A glutamate on a helix near the C-terminus sits in the middle of this binding site, with leucines and an isoleucine close by. It belongs to the addiction module toxin RelE from a Planctomycetota bacterium.

The target sequence is MRFIEAAPFSRKRPSLMTDDELQALLRHLAEHPQSGDAIPGTGGFRKIRWANSQRKKGKRSGSRTIYLFVSLVDTIHLLTIYDHEDKDDLTSAEKRELATIAKDLKALAKQKGKTP

The starting binder, a nanobody, is DVQLVESGGGLVQPGGSLRLSCAASGRTSNPRIWGWFRQAPGKEREFVVAIRGSGRSLDAVSLEGRFTISRDNAKNTVYLQINSLRPEDTAVYYCASTTDYGLISQLDPDDMDYWGQGTLVTVSS

The predicted pose of the binder on its target:
Amino acid sequence: MRFIEAAPFSRKRPSLMTDDELQALLRHLAEHPQSGDAIPGTGGFRKIRWANSQRKKGKRSGSRTIYLFVSLVDTIHLLTIYDHEDKDDLTSAEKRELATIAKDLKALAKQKGKTP
Amino acid sequence: DVQLVESGGGLVQPGGSLRLSCAASGRTSNPRIWGWFRQAPGKEREFVVAIRGSGRSLDAVSLEGRFTISRDNAKNTVYLQINSLRPEDTAVYYCASTTDYGLISQLDPDDMDYWGQGTLVTVSS
């Protein structure tokens, strides 16, 4: 299983999740890549809630990771992460953007098999 | 190794319009996201408008309807049309791009890979 971080995930993750929590999430997704909730209208992006101890000391809150599993190339794309206090749900425009991204990533996966 | 060059800035009167250009050159010239940002004196850099490097123009996101973005992929160039100019639009306008994936509705300056040097727009008061 390969994990690829988009810039928004890499930028926001340290304030929402420790390195140990990230490694636990990656281990979980490596074994259960479809465990996140499918997001309708996004071409296969999923949302998974994970423990978030970074926001406030001694208080747990949930982060939400938006990711795509591309089974053809055994790859998970970690697109973005957010706290539910900052954002409750994806807008219709954001879901449409994710669908465009999913189409692009799937097309790239198919092309890898044709070009050495 | 990508260079972004803005042009088209200048002095305009309130209610006027202006078209800015941003041309990309260099080794990697196929951005996945183009963005325009601006910085007024004494303020932080703020998002104006962005578009994906491919797909329809309807996938653009702007601060206000007065700002319109378009692209010409054959010339590796994007354009910012500013209508109904106001004195508060006075700023240095920056073009930016990235080859990374992201939501243009949540675009942050720190997610951009390349920046132009900026072009000054002055709206007379």

Numbering is sequential along each chain, without an antibody scheme. Every structure here is predicted, and every verdict on binding comes from scoring those models rather than from measurement.

Initially, the binder's CDR3 spans the target's Ala6 to Arg11 and the helix bearing Glu97, while binder Arg32 and Arg52 form salt bridges with target Asp104 and Glu97, respectively. Each candidate is compared with the reference, the best design so far.

What does Gly102Lys do in CDR3? It is predicted to diminish binding sharply. The glycine only grazes the target's Pro8, Leu79, Glu97 and Ile101, and with lysine the model cannot place the binder reliably. A positive charge may be unwelcome in these mostly nonpolar surroundings.

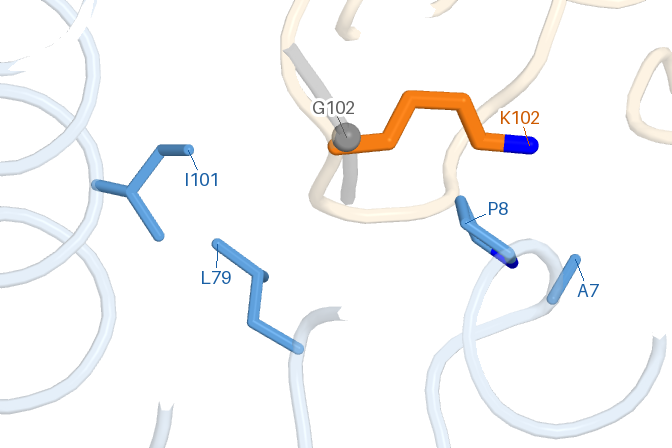
Gly102Lys near target Ala7, Pro8, Leu79 and Ile101, with the old side chain gray, the new one orange and target residues blue. Each close-up shows one of several predicted models, with close polar atoms joined by dashes; a bond that most other predictions lack is treated as absent in the text.

How does Asp108Ser, further along CDR3, fare? The prediction is essentially unchanged. Serine still rests against the target's Arg11 but loses the salt bridge, while binder Gln106 gains a hydrogen bond to target Thr80. That bridge appears dispensable, and the reference stays.

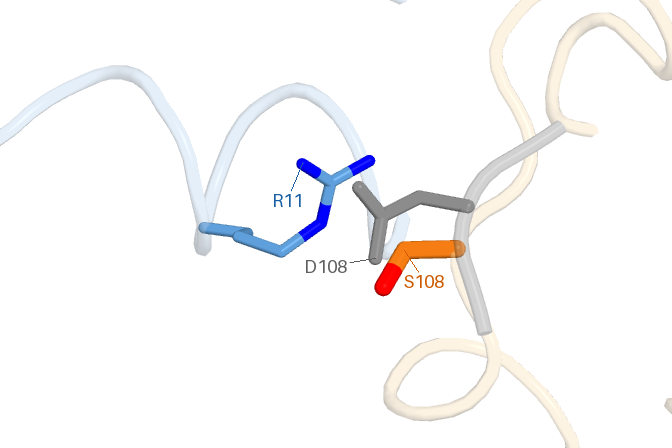
Asp108Ser beside target Arg11.

What about Arg32Trp in CDR1? It ties by the score and is not kept. The salt bridge to target Asp104 gives way to packing against Asp104 and Leu108, and binder Tyr101 stops packing on Asp104. Ring contact may roughly offset the lost charge pair.

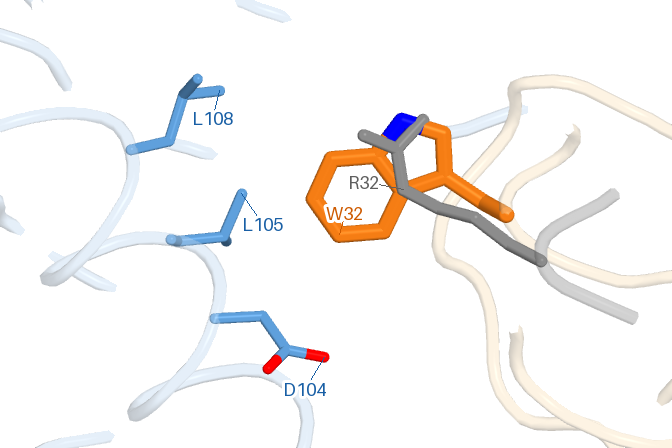
Arg32Trp with target Asp104, Leu105 and Leu108.

What follows from Gln106Asp in CDR3? This candidate comes out ahead in the prediction and becomes the reference. Glutamine hydrogen-bonded to the target's Glu94. Aspartate instead forms a salt bridge with Lys12, hydrogen-bonds to Thr80, lies against Pro8 and makes a backbone hydrogen bond with Arg11. A short acid seems to suit this basic patch, even though binder Ser105 gives up its bonds to target Glu97.

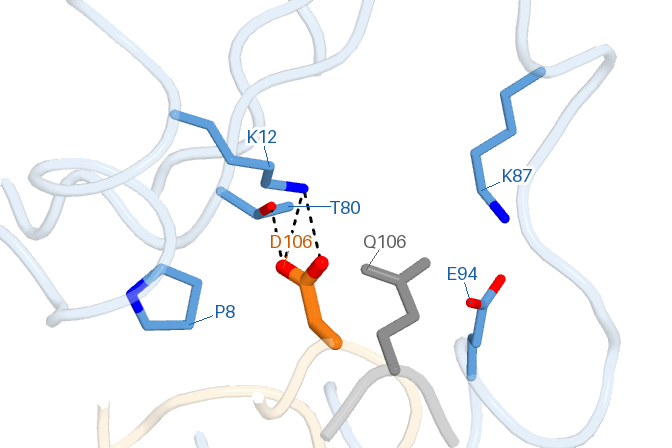
Gln106Asp among target Pro8, Lys12, Thr80, Lys87 and Glu94.

How does CDR3 respond to Gly102Ser/Ser105Gly/Asp108Phe? The result is far inferior by the score. In the reference, Gly102 skims the target's Pro8, Ser105 hydrogen-bonds to Glu94 and Asp108 leans on Arg11. The candidate has no dependable pose, and the blame cannot be assigned to any one swap.

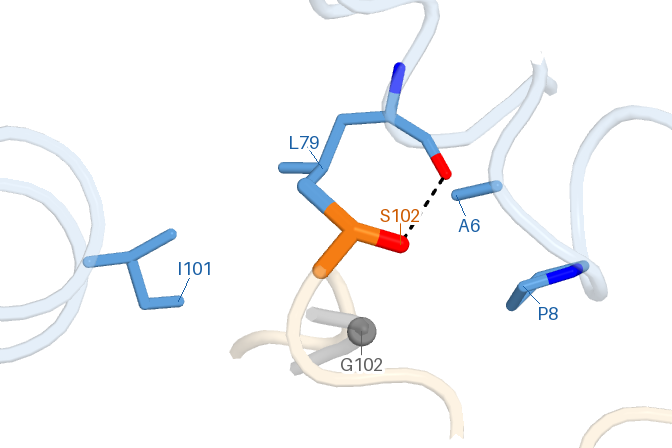
Gly102Ser near target Ala6, Pro8, Leu79 and Ile101.

What happens with Asp100Ser in CDR3? Predicted binding holds level, so the reference stands. Serine loses the packing against target Ala6 and Ala7 but keeps the hydrogen bond to Ala7's backbone. That bond may matter more than the charge.

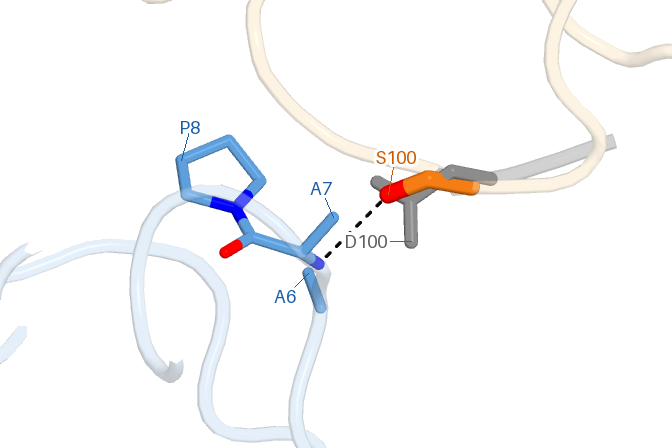
Asp100Ser beside target Ala6, Ala7 and Pro8.

Where does Leu103Tyr leave the design? It comes out far behind in the prediction. This CDR3 leucine nestles against the target's Glu94, Glu97 and Leu98, whereas tyrosine lies against Pro8 instead, and binder Ser105 loses its bond to Glu94. The rigid ring apparently cannot take leucine's seat on the helix.

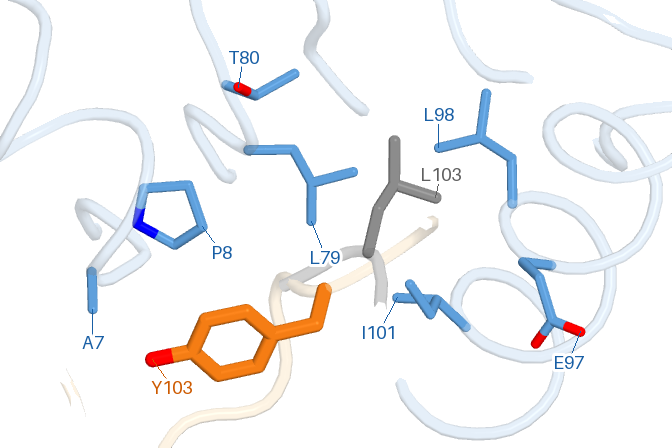
Leu103Tyr amid target Pro8, Leu79, Thr80, Glu97, Leu98 and Ile101.

What comes of Asp100Tyr/Tyr101Gly/Leu103Val? Together they are predicted to diminish binding severely. No trustworthy pose emerges. The swaps alter the partner of target Ala7, remove the ring that covered target Ile101 and Leu105, and shorten the side chain against target Leu98. Lost nonpolar packing is a plausible cause, but the effects cannot be separated.

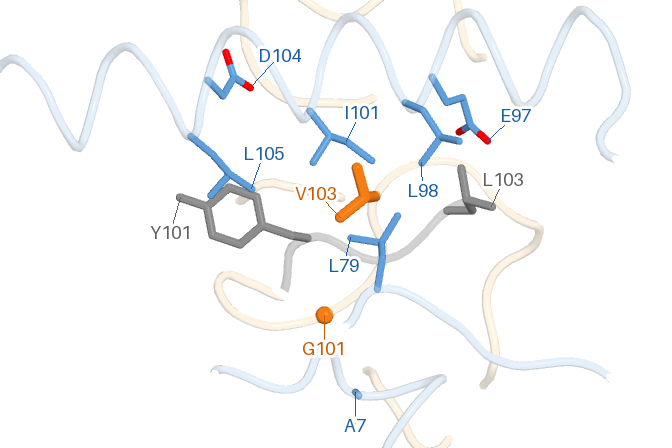
Leu103Val and Tyr101Gly laid onto the earlier design's pose, near target Ala7, Glu97, Leu98, Ile101, Asp104 and Leu105.

And Gly102Met? It draws even in the prediction and is set aside. Where glycine hardly reached the target, methionine packs against Pro8. Binder Tyr101 regains packing on target Asp104, while binder Asp100 loses it on Ala6 and Ala7. A long side chain can fit here, which suggests that lysine's problem is its charge.

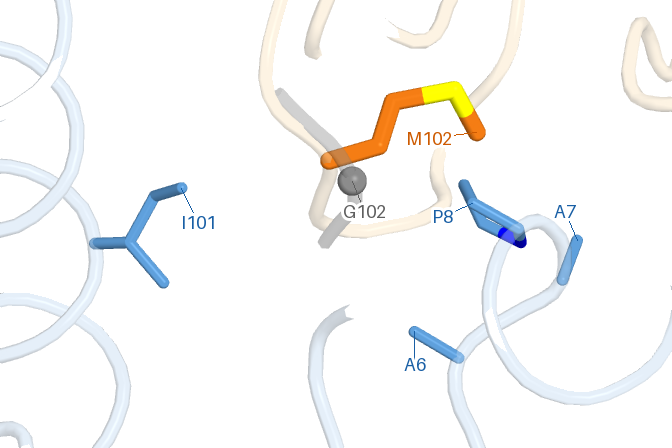
Gly102Met beside target Ala6, Ala7, Pro8 and Ile101.

What is the effect of Gly53Phe/Ile104Leu/Asp108His? This candidate is superior by the score, and all three swaps enter the reference. Position 53, in CDR2, has no consistent target contact before or after. Leu104 keeps isoleucine's packing and backbone hydrogen bond with target Glu97, and His108 still rests on Arg11. Elsewhere, binder Ser54 gains a hydrogen bond to target Asp104, and binder Asp59 settles against Glu97 despite their like charges. CDR2 may be sitting differently, but no single swap can take the credit.

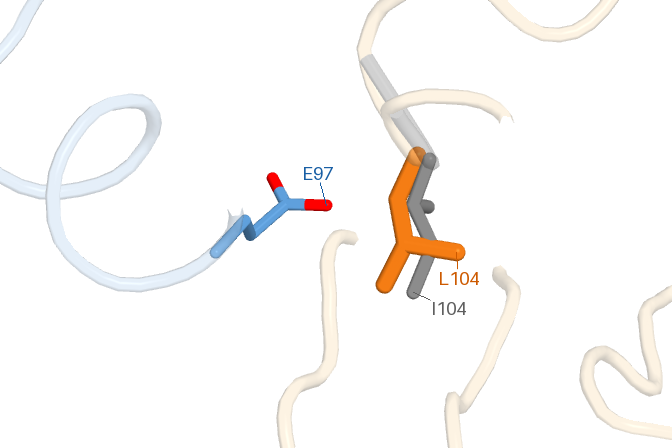
Ile104Leu beside target Glu97.

How about Arg56Ser in CDR2? The score hardly moves, and the reference is retained. Neither side chain holds a steady contact with the target. The like-charge approach of binder Asp59 to target Glu97 disappears, without evident benefit.

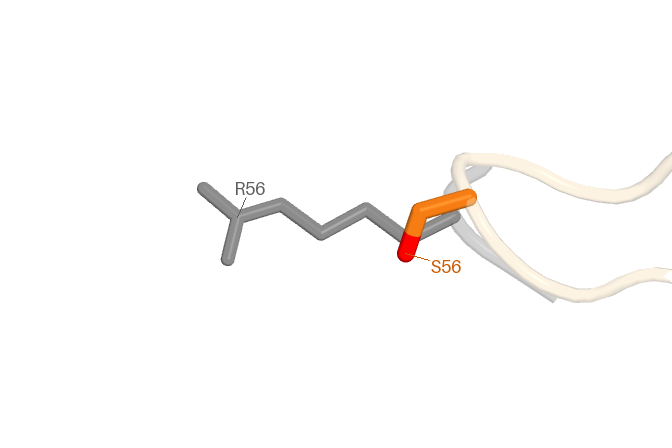
Arg56Ser, with no target residue close enough to be drawn.

What does Arg52His/Ser57Asn/His108Glu bring? Predicted binding is much the same, so none is adopted. Arg52 bridged to the target's Glu97 and packed on Thr100 and Ile101, while histidine hydrogen-bonds and packs with Glu97 alone. Position 57 shifts its faint touch from Thr100 to Arg96, and Glu108 rests on Arg11 without a salt bridge. Binder Leu58 gains packing along the helix as Ser54 and Asp59 lose their contacts, so the changes may cancel.

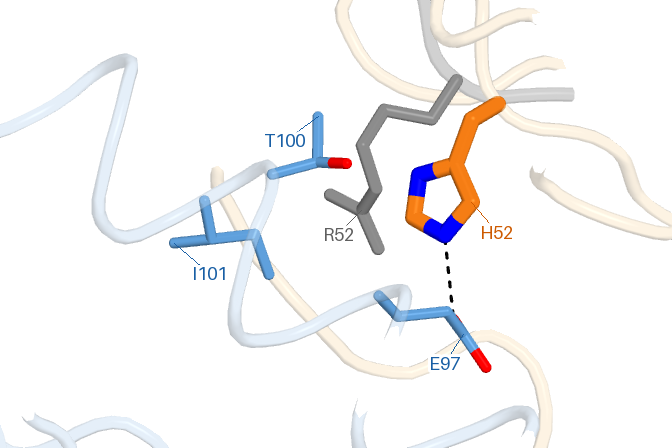
Arg52His with target Glu97, Thr100 and Ile101.

How does Ser57Asp/Asp100Asn/Leu103Trp compare? It falls well behind in the prediction. Position 57 loses its light touch on target Thr100, and Asn100 merely brushes Ala7, without the backbone hydrogen bond. Tryptophan keeps leucine's partners, hydrogen-bonds to Glu97 and reaches the target's Ile66, Leu79, Thr80, Leu90 and Ile101. Meanwhile, binder Tyr101 comes off Ile101 and binder Asp106 off Pro8. This candidate alone cannot tell us which swap is responsible.

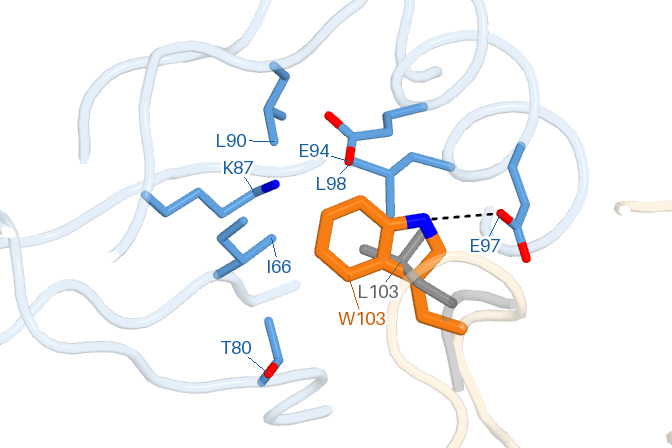
Leu103Trp among target Ile66, Thr80, Lys87, Leu90, Glu94, Glu97 and Leu98.

What does Leu103Trp do by itself? It is markedly inferior by the score, so this swap suffices for a large loss. The ring again adds target Leu79, Thr80 and Leu90 to leucine's partners and bonds to Glu97, while binder Ser54 and Asp59 lose their contacts. As with tyrosine, a bulky aromatic may disturb how the binder sits, though the contacts do not fully explain the drop.

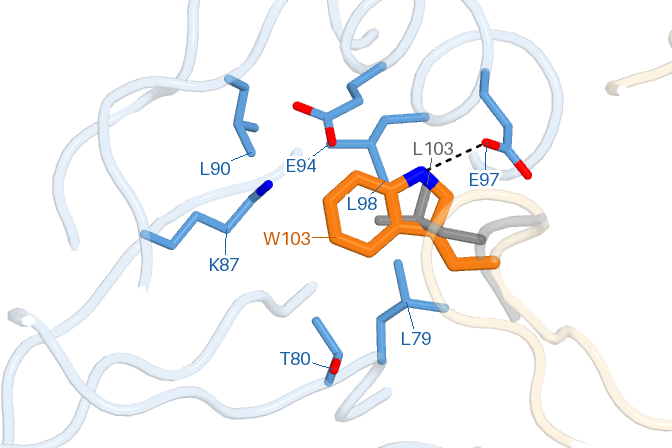
Leu103Trp alone, among target Leu79, Thr80, Leu90, Glu94, Glu97 and Leu98.

What happens with Arg52Asn in CDR2? It is predicted to boost binding and becomes the reference. Asparagine scarcely reaches target Glu97, giving up arginine's salt bridge and its packing on Thr100 and Ile101. Binder Phe53 now packs against target Ile101 and Asp104, and binder Ser54 trades its bond to Asp104 for packing on Thr100. Binder Asp59 also leaves the like-charged Glu97. The small side chain probably lets its neighbors settle onto the helix.

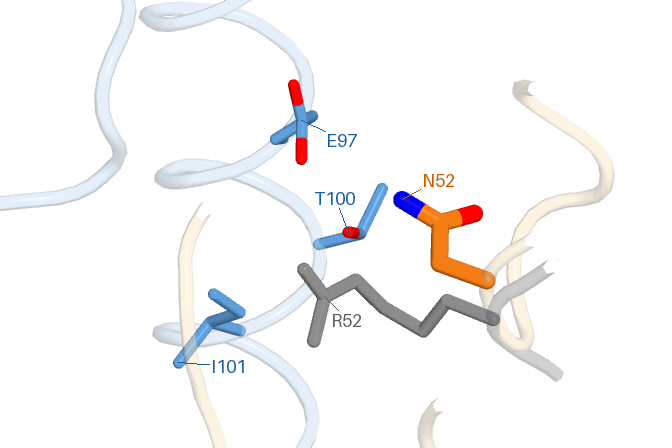
Arg52Asn with target Glu97, Thr100 and Ile101.

The best design carries Arg52Asn/Gly53Phe/Ile104Leu/Gln106Asp/Asp108His. It comes out far ahead of the start in the prediction, with a confidently modelled interface.

Its sequence is DVQLVESGGGLVQPGGSLRLSCAASGRTSNPRIWGWFRQAPGKEREFVVAINFSGRSLDAVSLEGRFTISRDNAKNTVYLQINSLRPEDTAVYYCASTTDYGLLSDLHPDDMDYWGQGTLVTVSS

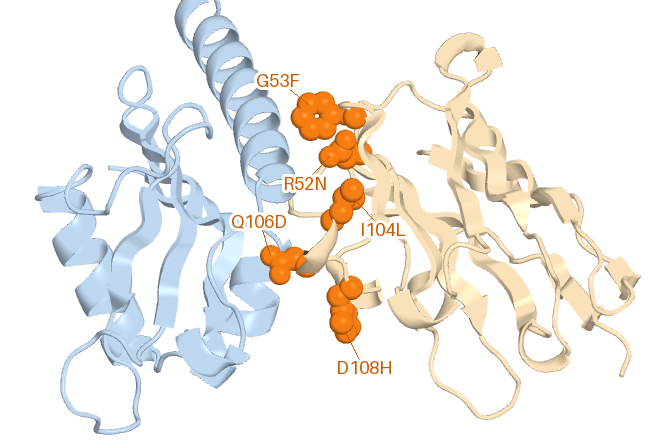
The whole final complex, target pale blue and binder pale orange, with side chains that differ from the start as orange spheres.

What, then, does this target want? Along its helix, the predictions favor close packing: binder Leu103 against Glu94, Glu97 and Leu98, binder Tyr101 over Ile101 and Leu105, and a small asparagine at binder position 52 beside a Phe53 that covers Thr100, Ile101 and Asp104. The binder's backbone at 104 bonds to target Glu97, and its Ser105 to Glu94. At the target's N-terminal end, they favor an aspartate at binder position 106 facing Lys12 and Thr80, with a hydrogen-bonding side chain at 100 for Ala7's backbone and binder Asp111 paired with Arg11. Binder positions 32, 56 and 108 look more tolerant.

The predictions argue against lysine at 102, large aromatics at 103, and stripping Tyr101 and Leu103 together. Here, neither a salt bridge nor a broader contact guarantees better predicted binding.